# Designing a minibinder for a Mycobacteriaceae trypsin

A catalytic serine marks the binding site on this target, a trypsin from Mycobacteriaceae. The starting binder, 67 residues long, reaches that serine with the tip of its C-terminal strand, while its helices and loops cover neighbouring surface. All structures and outcomes here come from computation, not from laboratory measurement.

Target sequence: MSVASRLCGGLGMAALAAVTLAPSALADGPLVFPGMEIIQGTQSCTLGFVDPDARFGLTAGHCAMDTDGPVYDSAGNVIGVLVIAGSNLRDGDRIDGTKYVIDYEAIKFRNDVAINDILPNGIRLERGSGIQPHTGLPVCRNGVTTGESCGTVTTVNNGWFEIDGLPADHGDSGSPVYAITSPGHGAIVGIARGTTRSVETGVVQTTAISWSTVVNQLREDLEKAPDAPPPPGHSPAPTTLPAPEDATFA

Starting binder: MEEPFLYISGELKKKFIDYLKKEGYPEDYIKKLIEFISENYDLKDKSDEEAFEILKNQFKERIIYNF

Predicted starting complex, target first:
């Protein structure tokens, strides 16, 4: 990568001939990054988070609905494999904010893909900030179909939240939702997964699974699965509600 | 623990607790829900009436869709 860049930057078209001999190096291999398109079966989705050290990524669980095998980039390369996926929703379900919602997938990347944690807009996407989604929090999303959009958290529910001003479309499932912490830096606060439409008013909002909920659910699921990838680094315990049926009349 | 950065007035808290009791929620659930709201909702710029309607939105039905 840097060798090819220096060759191209230093000289004209003659340097390109040397580059054709060199590009068998890592610079030409598949690259994984948050915000990239990923394909599984018939589903086109967005990769929401990557951990370069642990070599895993996160996206929405419904992205694996018609496969449990390879994950591809847009060029048709296999970049990894499904490890764990979980979703407790069906399209069109009627719910309220007390329902625990999960919709996540963990992907183990191939040992020979390059991994960075920089979004297509140049923002480094980070975890461990301590920022929880709360009403009024400004957030942005970067998705395959709609690119970068920003909005405001309006409702915080049982493991998930709703956002005003954050339009999205098919293919944006799994997009990172992040808060700007400083120039060039964003802290992940959730994984976008879909929309809600209010039964009462018809208002449509984008929905995301809270970051801490994804991490805690992944940690629980990995503890039950043999040969699972290492869990993500520490995250604050999620602030979630028990389901109403779990809060029995004791 | 750090001071809550979000505000909920004592009158709003009481009103919402009474609402939840009337709806039949157990006391333990109500306590957890009030704590949850205090950590996740910023209502300082709302009247108590506006804030109460915002809090009730958690219980309103949505239809949820994948992208």
């Amino acid at each position: 990568m840097s060798v090819a860049s220096r060759l191209c930057g230093g000289l004209g078209m003659a340097a390109l001939a040397a580059v054709t001999l060199a590009p068998s190096a890592l610079a030409d291999g598949p690259l994984v990054f948050p915000g990239m398109e990923i394909i599984q079966g018939t589903q086109s989705c967005t990769l929401g988070f990557v951990d370069p050290d642990a070599r895993f990524g996160l996206t929405a669980g419904h992205c694996a609905m018609d496969t449990d095998g390879p994950v591809y980039d847009s060029a048709g390369n296999v970049i990894g494999v499904l490890v764990i996926a979980g979703s407790n929703l069906r399209d069109g379900d009627r719910i309220d904010g007390t329902k625990y919602v999960i919709d996540y997938e963990a992907i183990k990347f191939r040992n020979d893909v390059a991994i960075n944690d920089i979004l297509p807009n140049g923002i480094r996407l980070e975890r461990g900030s301590g920022i929880q989604p709360h009403t009024g929090l400004p957030v942005c999303r970067n998705g395959v179909t709609t690119g970068e959009s920003c909005g405001t958290v309006t409702t915080v529910n049982n493991g998930w939240f709703e956002i005003d001003g954050l339009p999205a479309d098919h293919g944006d499932s799994g997009s990172p939702v992040y808060a700007i912490t400083s120039p060039g830096h964003g802290a992940i606060v959730g994984i976008a997964r879909g929309t809600t439409r209010s039964v009462e008013t018809g208002v449509v909002q984008t929905t995301a699974i809270s970051w801490s909920t994804v991490v805690n659910q992944l940690r629980e699921d990995l503890e039950k699965a043999p040969d699972a990838p290492p869990p993500p680094g520490h995250s604050p315990a999620p602030t979630t509600l028990p389901a109403p049926e779990d809060a029995t009349f004791a | 623990m750090e001071e809550p950065f979000l505000y909920i007035s004592g009158e709003l808290k009481k009103k919402f607790i009474d609402y939840l009791k009337k709806e039949g929620y157990p006391e333990d659930y109500i306590k957890k829900l009030i704590e949850f709201i205090s950590e996740n909702y910023d209502l300082k710029d709302k009247s108590d009436e506006e804030a109460f309607e915002i809090l009730k939105n958690q219980f309103k039905e949505r239809i949820i869709y994948n992208f």

Each step mutates the reference, meaning the best binder so far.

## The C-terminal strand and its surroundings

Step 1. Is the Phe67Ile variant going to bind the target worse?

Prediction: No, better. The binder's terminal residue still lies against target Ala168, Asp169 and Arg193. Its backbone gives up a hydrogen bond to Arg193 and gains bonds to target Gly171 and the catalytic Ser173, suggesting that a smaller aliphatic side chain seats the terminus better. This becomes the reference.

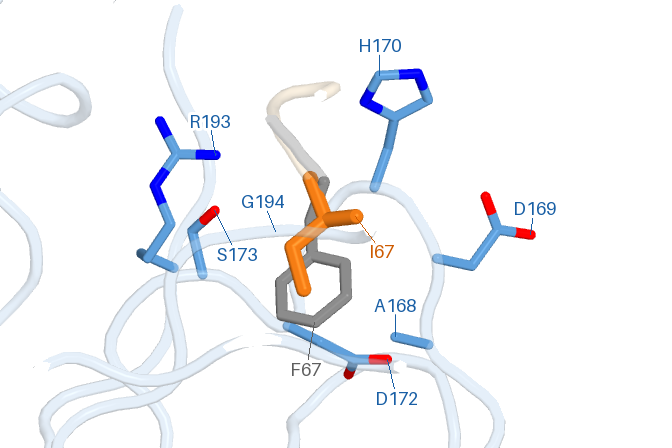
Phe67Ile near Asp169, Ser173 and Arg193, with the old side chain gray, the new one orange and target residues blue. Here and below, any dashes link polar atoms that lie close in one sampled model; the discussion ignores those that don't recur across predictions.

Step 2. How does Gln58Met/Ile64Val bind compared with the reference?

Prediction: More tightly. In the third helix, Met58 trades a hydrogen bond to the target's Val156 backbone for packing against target Gly97 and Asn157. On the strand, Val64 keeps its backbone pairing and its contact with target Leu89 and Ile95, but no longer reaches Arg193 or Thr196. Neither mutation can be credited alone, and both carry forward.

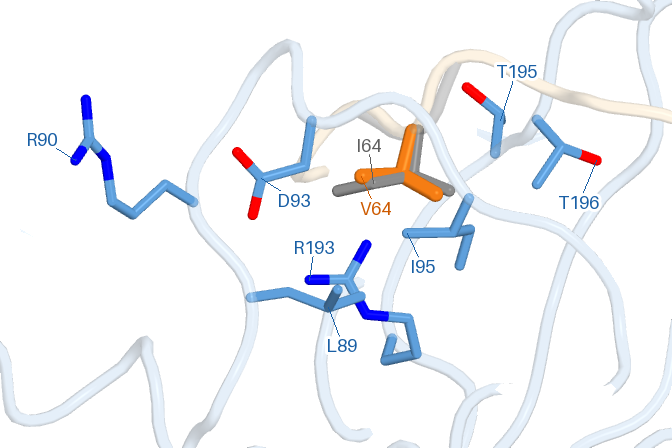
Ile64Val beside target Leu89, Asp93 and Ile95.

Step 3. Up, down, or flat: binding after Phe5Tyr/Asn66Ser?

Prediction: Flat. Ser66 hydrogen-bonds to target Asp91 instead of Arg193, while binder position 5 loses touch with target His134. One polar contact may simply replace another. The reference stays.

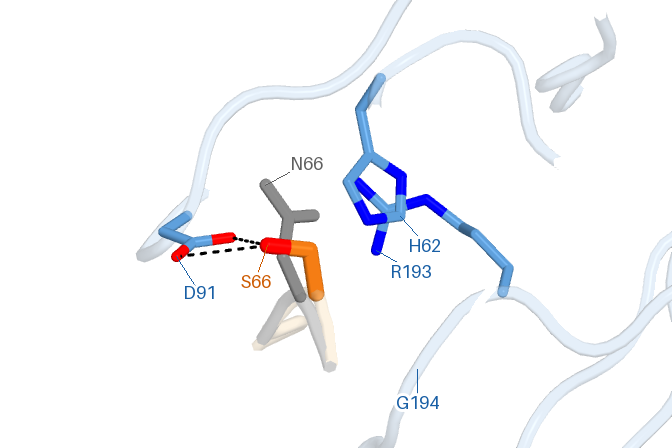
Asn66Ser among target His62, Asp91 and Arg193.

## The second helix

Step 4. Is Asn40Ile going to weaken binding?

Prediction: Yes, greatly. Binder Asn40 ends the helix, resting against target Val156 and sharing a backbone hydrogen bond with target Thr135. Isoleucine loses that bond and only grazes the surface. Asparagine may particularly suit the backbone shape here, and it is retained.

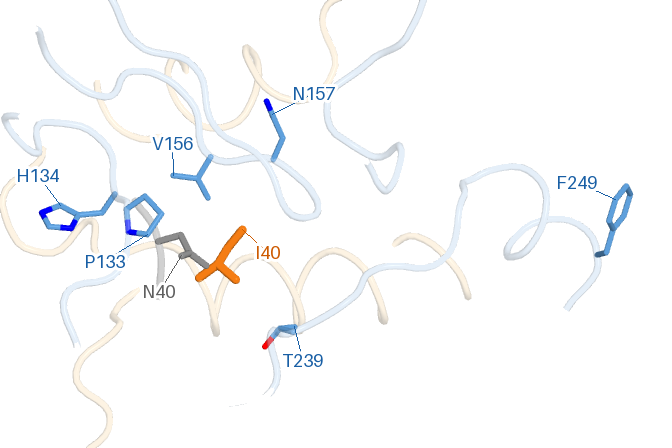
Asn40Ile near target His134, Val156 and Asn157.

Step 5. How does Phe36Tyr compare with the reference?

Prediction: It binds far more weakly. The added hydroxyl brings a hydrogen bond to the target's Asn157 backbone, but the ring leaves target Val156, and binder Tyr41 and Asp42 lose target Thr135. Accommodating the hydroxyl may displace the adjoining loop. Phe36 stays.

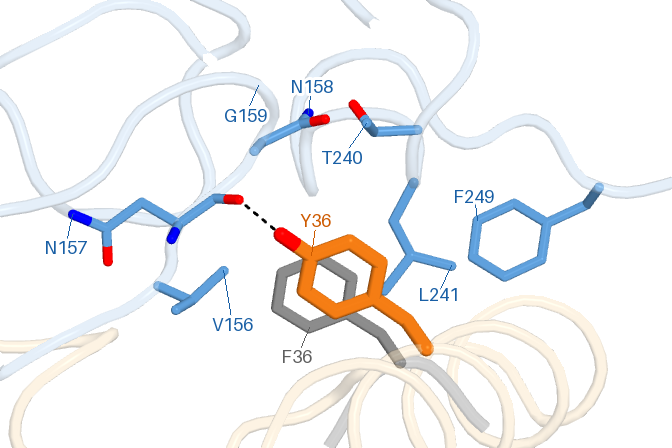
Phe36Tyr with target Val156, Asn157 and Leu241.

## Along the strand

Step 6. Does binding go up, down, or stay flat after Tyr25Leu/Tyr65Thr?

Prediction: Down. Leu25, in a binder loop, loses tyrosine's contact with target Thr98. Thr65 keeps the strand's backbone bond to target Thr195 but drops the one to Arg193. Either loss could matter, and both tyrosines remain.

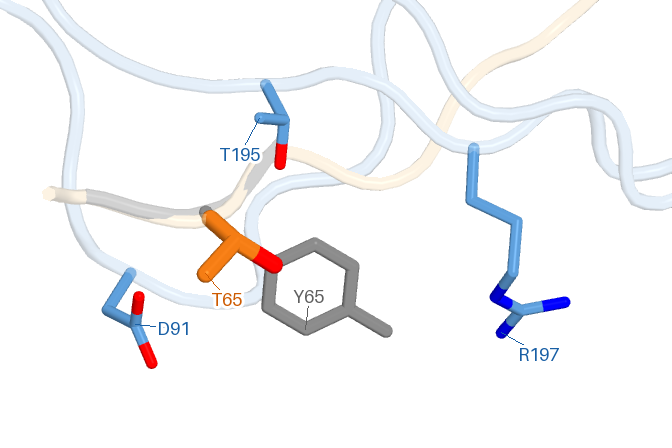
Tyr65Thr beside target Asp91, Thr195 and Arg197.

Step 7. Will Ile63Gln/Asn66Arg bind worse?

Prediction: No, about equally. Arg66 forms a salt bridge with target Asp91 but loses asparagine's hydrogen bond to target Arg193. Gln63 leans on target Arg94 instead of Gly92 and Val199. Gains and losses may cancel, and the reference is unchanged.

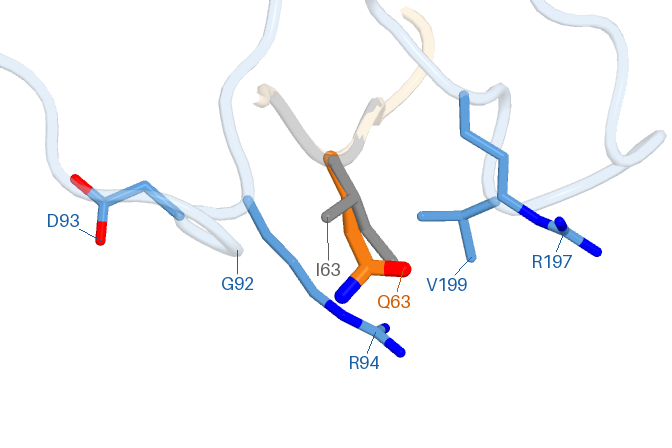
Ile63Gln near target Gly92, Arg94 and Val199.

## The loops and helices flanking the strand

Step 8. How does Tyr41Gln/Glu61Asp bind relative to the reference?

Prediction: Far more weakly. Gln41 preserves a hydrogen bond to the target's Val156 backbone, but lacks the ring that lay against target Thr135 and Val156. Asp61 keeps the salt bridge to target Arg94 yet sits near the like-charged target Asp96. Lost packing and repulsion may both contribute, and neither mutation is kept.

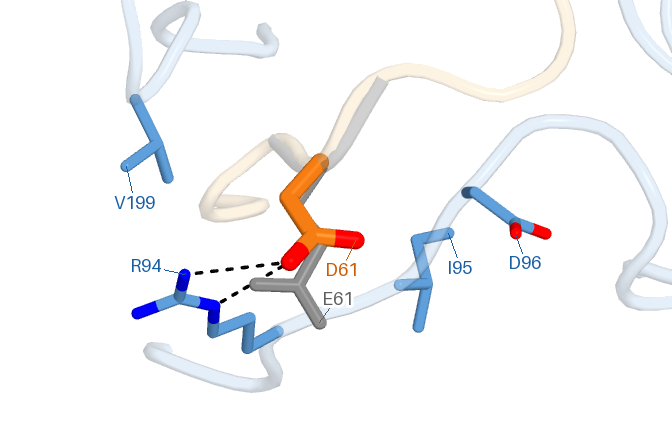
Glu61Asp with target Arg94, Asp96 and Val199.

Step 9. Up, down, or flat: binding after Glu35Val/Tyr41Glu?

Prediction: Sharply down. Binder position 35 has no lasting target contact before or after. Glu41 loses tyrosine's hold on target Thr135 and Val156, and binder Asn40 loses its backbone bond. This points to the missing ring, without isolating it. The reference stands.

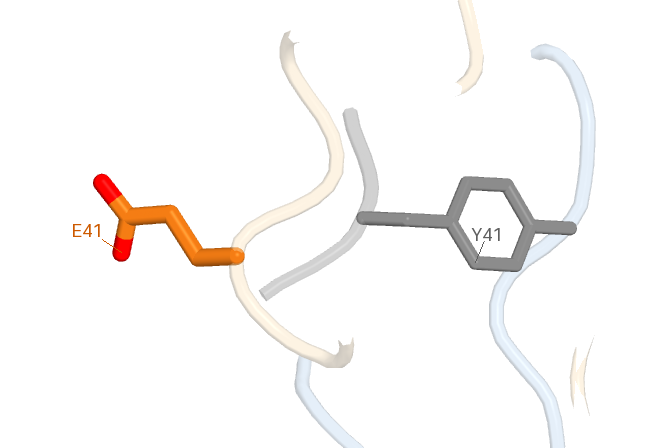
Tyr41Glu, with the old binder laid onto the new pose and no target residue near enough to draw.

Step 10. Is Met58His/Val64Lys going to bind worse?

Prediction: Yes, much worse. His58 adds hydrogen bonds to target Val156 and Asn157, but Lys64 brings a positive charge beside the target's hydrophobic Leu89 and Ile95 and its positive Arg193. That mismatch plausibly outweighs the new bonds. Both mutations are dropped.

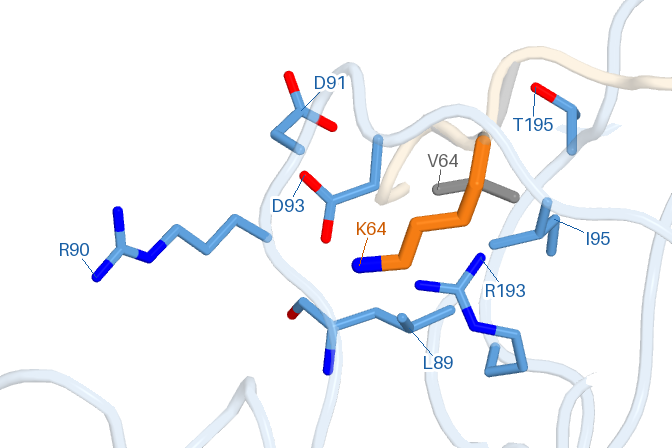
Val64Lys among target Leu89, Ile95 and Arg193.

Step 11. How does Tyr29Lys/Asp42Met compare with the reference?

Prediction: It binds far more weakly. Lys29 touches target Thr98, as tyrosine did. Met42 reaches target Val156, while binder Phe36 and Asn40 lose it, and the backbone bonds from positions 40 and 42 to target Thr135 disappear. The loop seems to be reseated, though either mutation could contribute. Neither is kept.

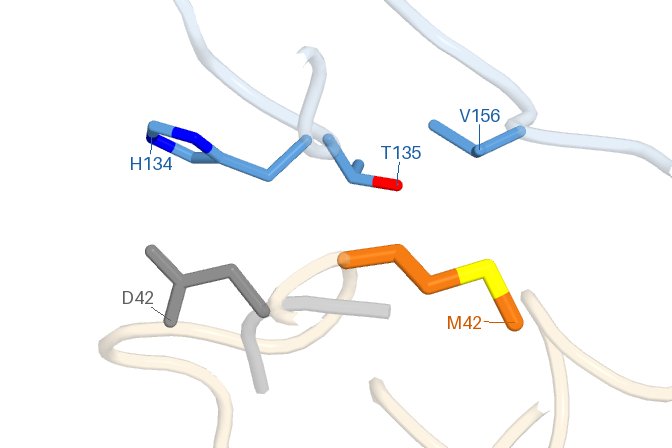
Asp42Met near target His134, Thr135 and Val156, with the old binder laid onto the new pose.

## The two ends of the strand

Step 12. Up, down, or flat: binding after Ile67Leu?

Prediction: Flat. Leucine nestles against the same target residues and keeps the backbone bonds to target Gly171 and Ser173. Added bonds to target His170 and Arg193 bring no evident benefit. Either aliphatic shape appears to fit, and Ile67 stays.

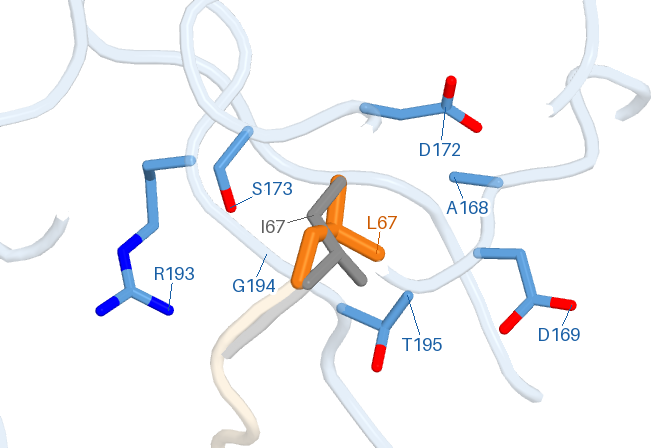
Ile67Leu beside target Asp169, Ser173 and Arg193.

Step 13. Will Glu61Pro/Ile63Glu bind the target worse?

Prediction: No, better. The salt bridge to target Arg94 moves from binder position 61 to 63. Pro61 still touches target Arg94 and Val199, and backbone bonds to target Val199 and Arg197 survive. Proline may stiffen the approach to the strand while glutamate supplies the charge, but their effects are not separated. The pair enters the reference.

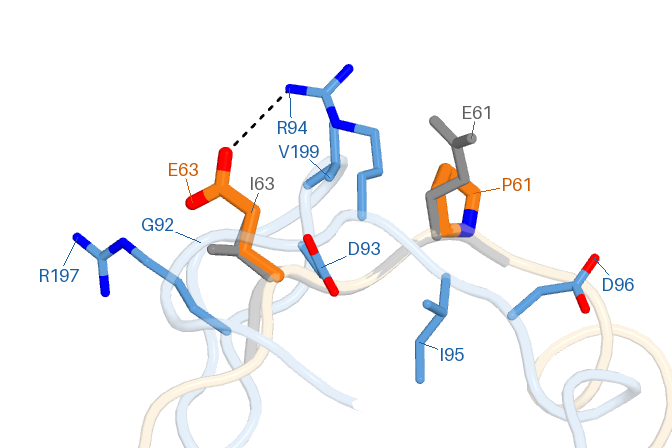
Glu61Pro/Ile63Glu with target Arg94, Arg197 and Val199.

## The helix patch and the strand's groove

Step 14. How does Phe36Ile/Asn40Arg bind compared with the reference?

Prediction: Far more weakly. Ile36 retains target Val156 but lacks the ring's reach to Asn157, Thr239 and Leu241. Arg40 keeps the backbone bond to target Thr135 and adds contacts with Gln132 and His134. Lost helix packing is a plausible cause, although arginine may also fit poorly. The reference stays.

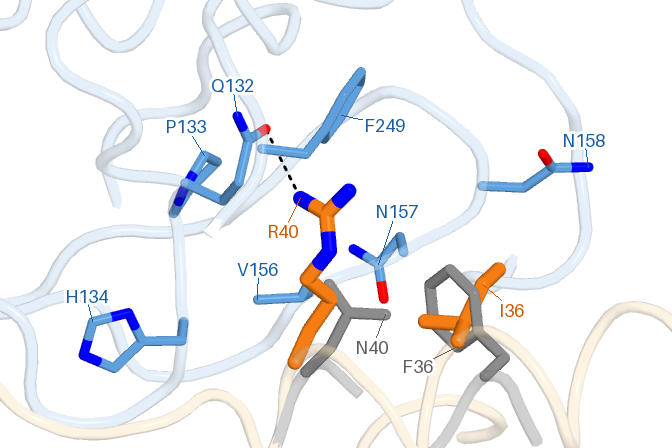
Phe36Ile/Asn40Arg near target Gln132, His134 and Val156.

Step 15. Up, down, or flat: binding after Arg62Asn?

Prediction: Down. Asparagine maintains backbone pairing with target Ile95 and contact with Thr196, but loses the salt bridge to target Glu162 and the hydrogen bond to Asn157. Length and positive charge both seem useful here, and Arg62 remains.

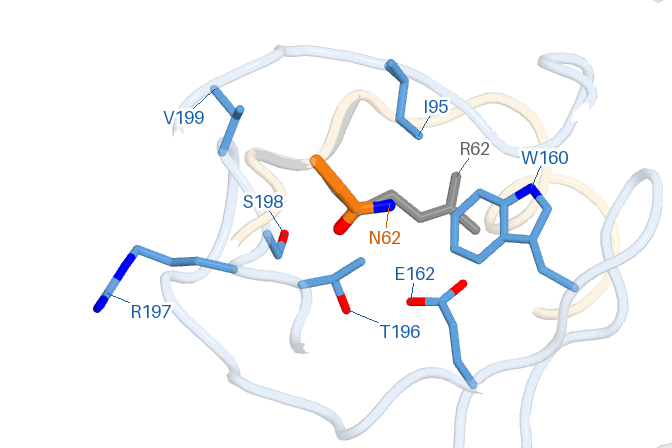
Arg62Asn among target Ile95, Glu162 and Thr196.

Step 16. Is Asn40Gln/Val64Trp going to bind worse?

Prediction: Yes, worse. Gln40 loses the backbone bond to target Thr135. Trp64 keeps the strand paired and extends to target Val101, Trp160 and Thr207. The extra contact does not rescue the pair, and tryptophan's own effect is unknown. Neither mutation carries forward.

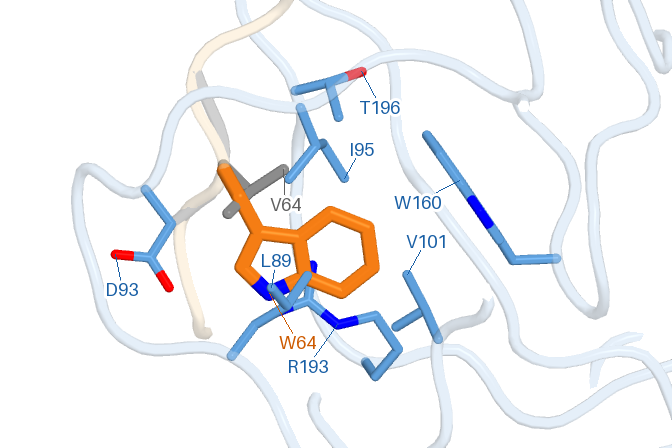
Val64Trp with target Leu89, Ile95, Val101 and Trp160.

## The whole interface

The best design is the reference from step 13, carrying Gln58Met/Glu61Pro/Ile63Glu/Ile64Val/Phe67Ile. It is predicted to bind far better than the starting binder, and its interface is modelled with confidence.

Final binder: MEEPFLYISGELKKKFIDYLKKEGYPEDYIKKLIEFISENYDLKDKSDEEAFEILKNMFKPREVYNI

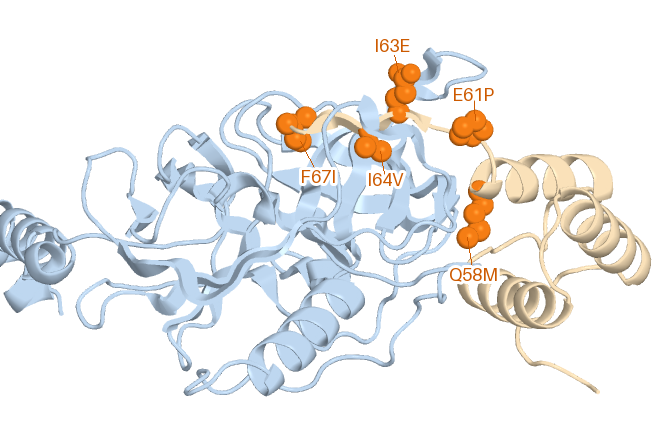
The final complex, with the target pale blue, the binder pale orange and side chains that differ from the start as orange spheres.

The predictions favor a strand held by backbone hydrogen bonds on both sides, ending in isoleucine or leucine rather than phenylalanine at binder position 67. Along it, they favor Arg62 facing target Glu162, an acidic partner for target Arg94 (Glu63, together with Pro61), and a hydrophobic residue such as Val64 against target Leu89 and Ile95. Met58, Tyr25 and Tyr65 have support only from paired mutations, while position 66 appears to accept several polar side chains.

At the patch around target Thr135 and Val156, the predictions favor keeping the binder's aromatic Phe36 and Tyr41 and its short, polar Asn40 and Asp42. Every variant that alters one of these fares worse, even when it makes new contacts. The computed outcomes argue against a hydroxyl on the ring at position 36, isoleucine at 40 and a short neutral residue at 62. Less directly, they also argue against removing the ring at 41 or placing a positive charge at 64.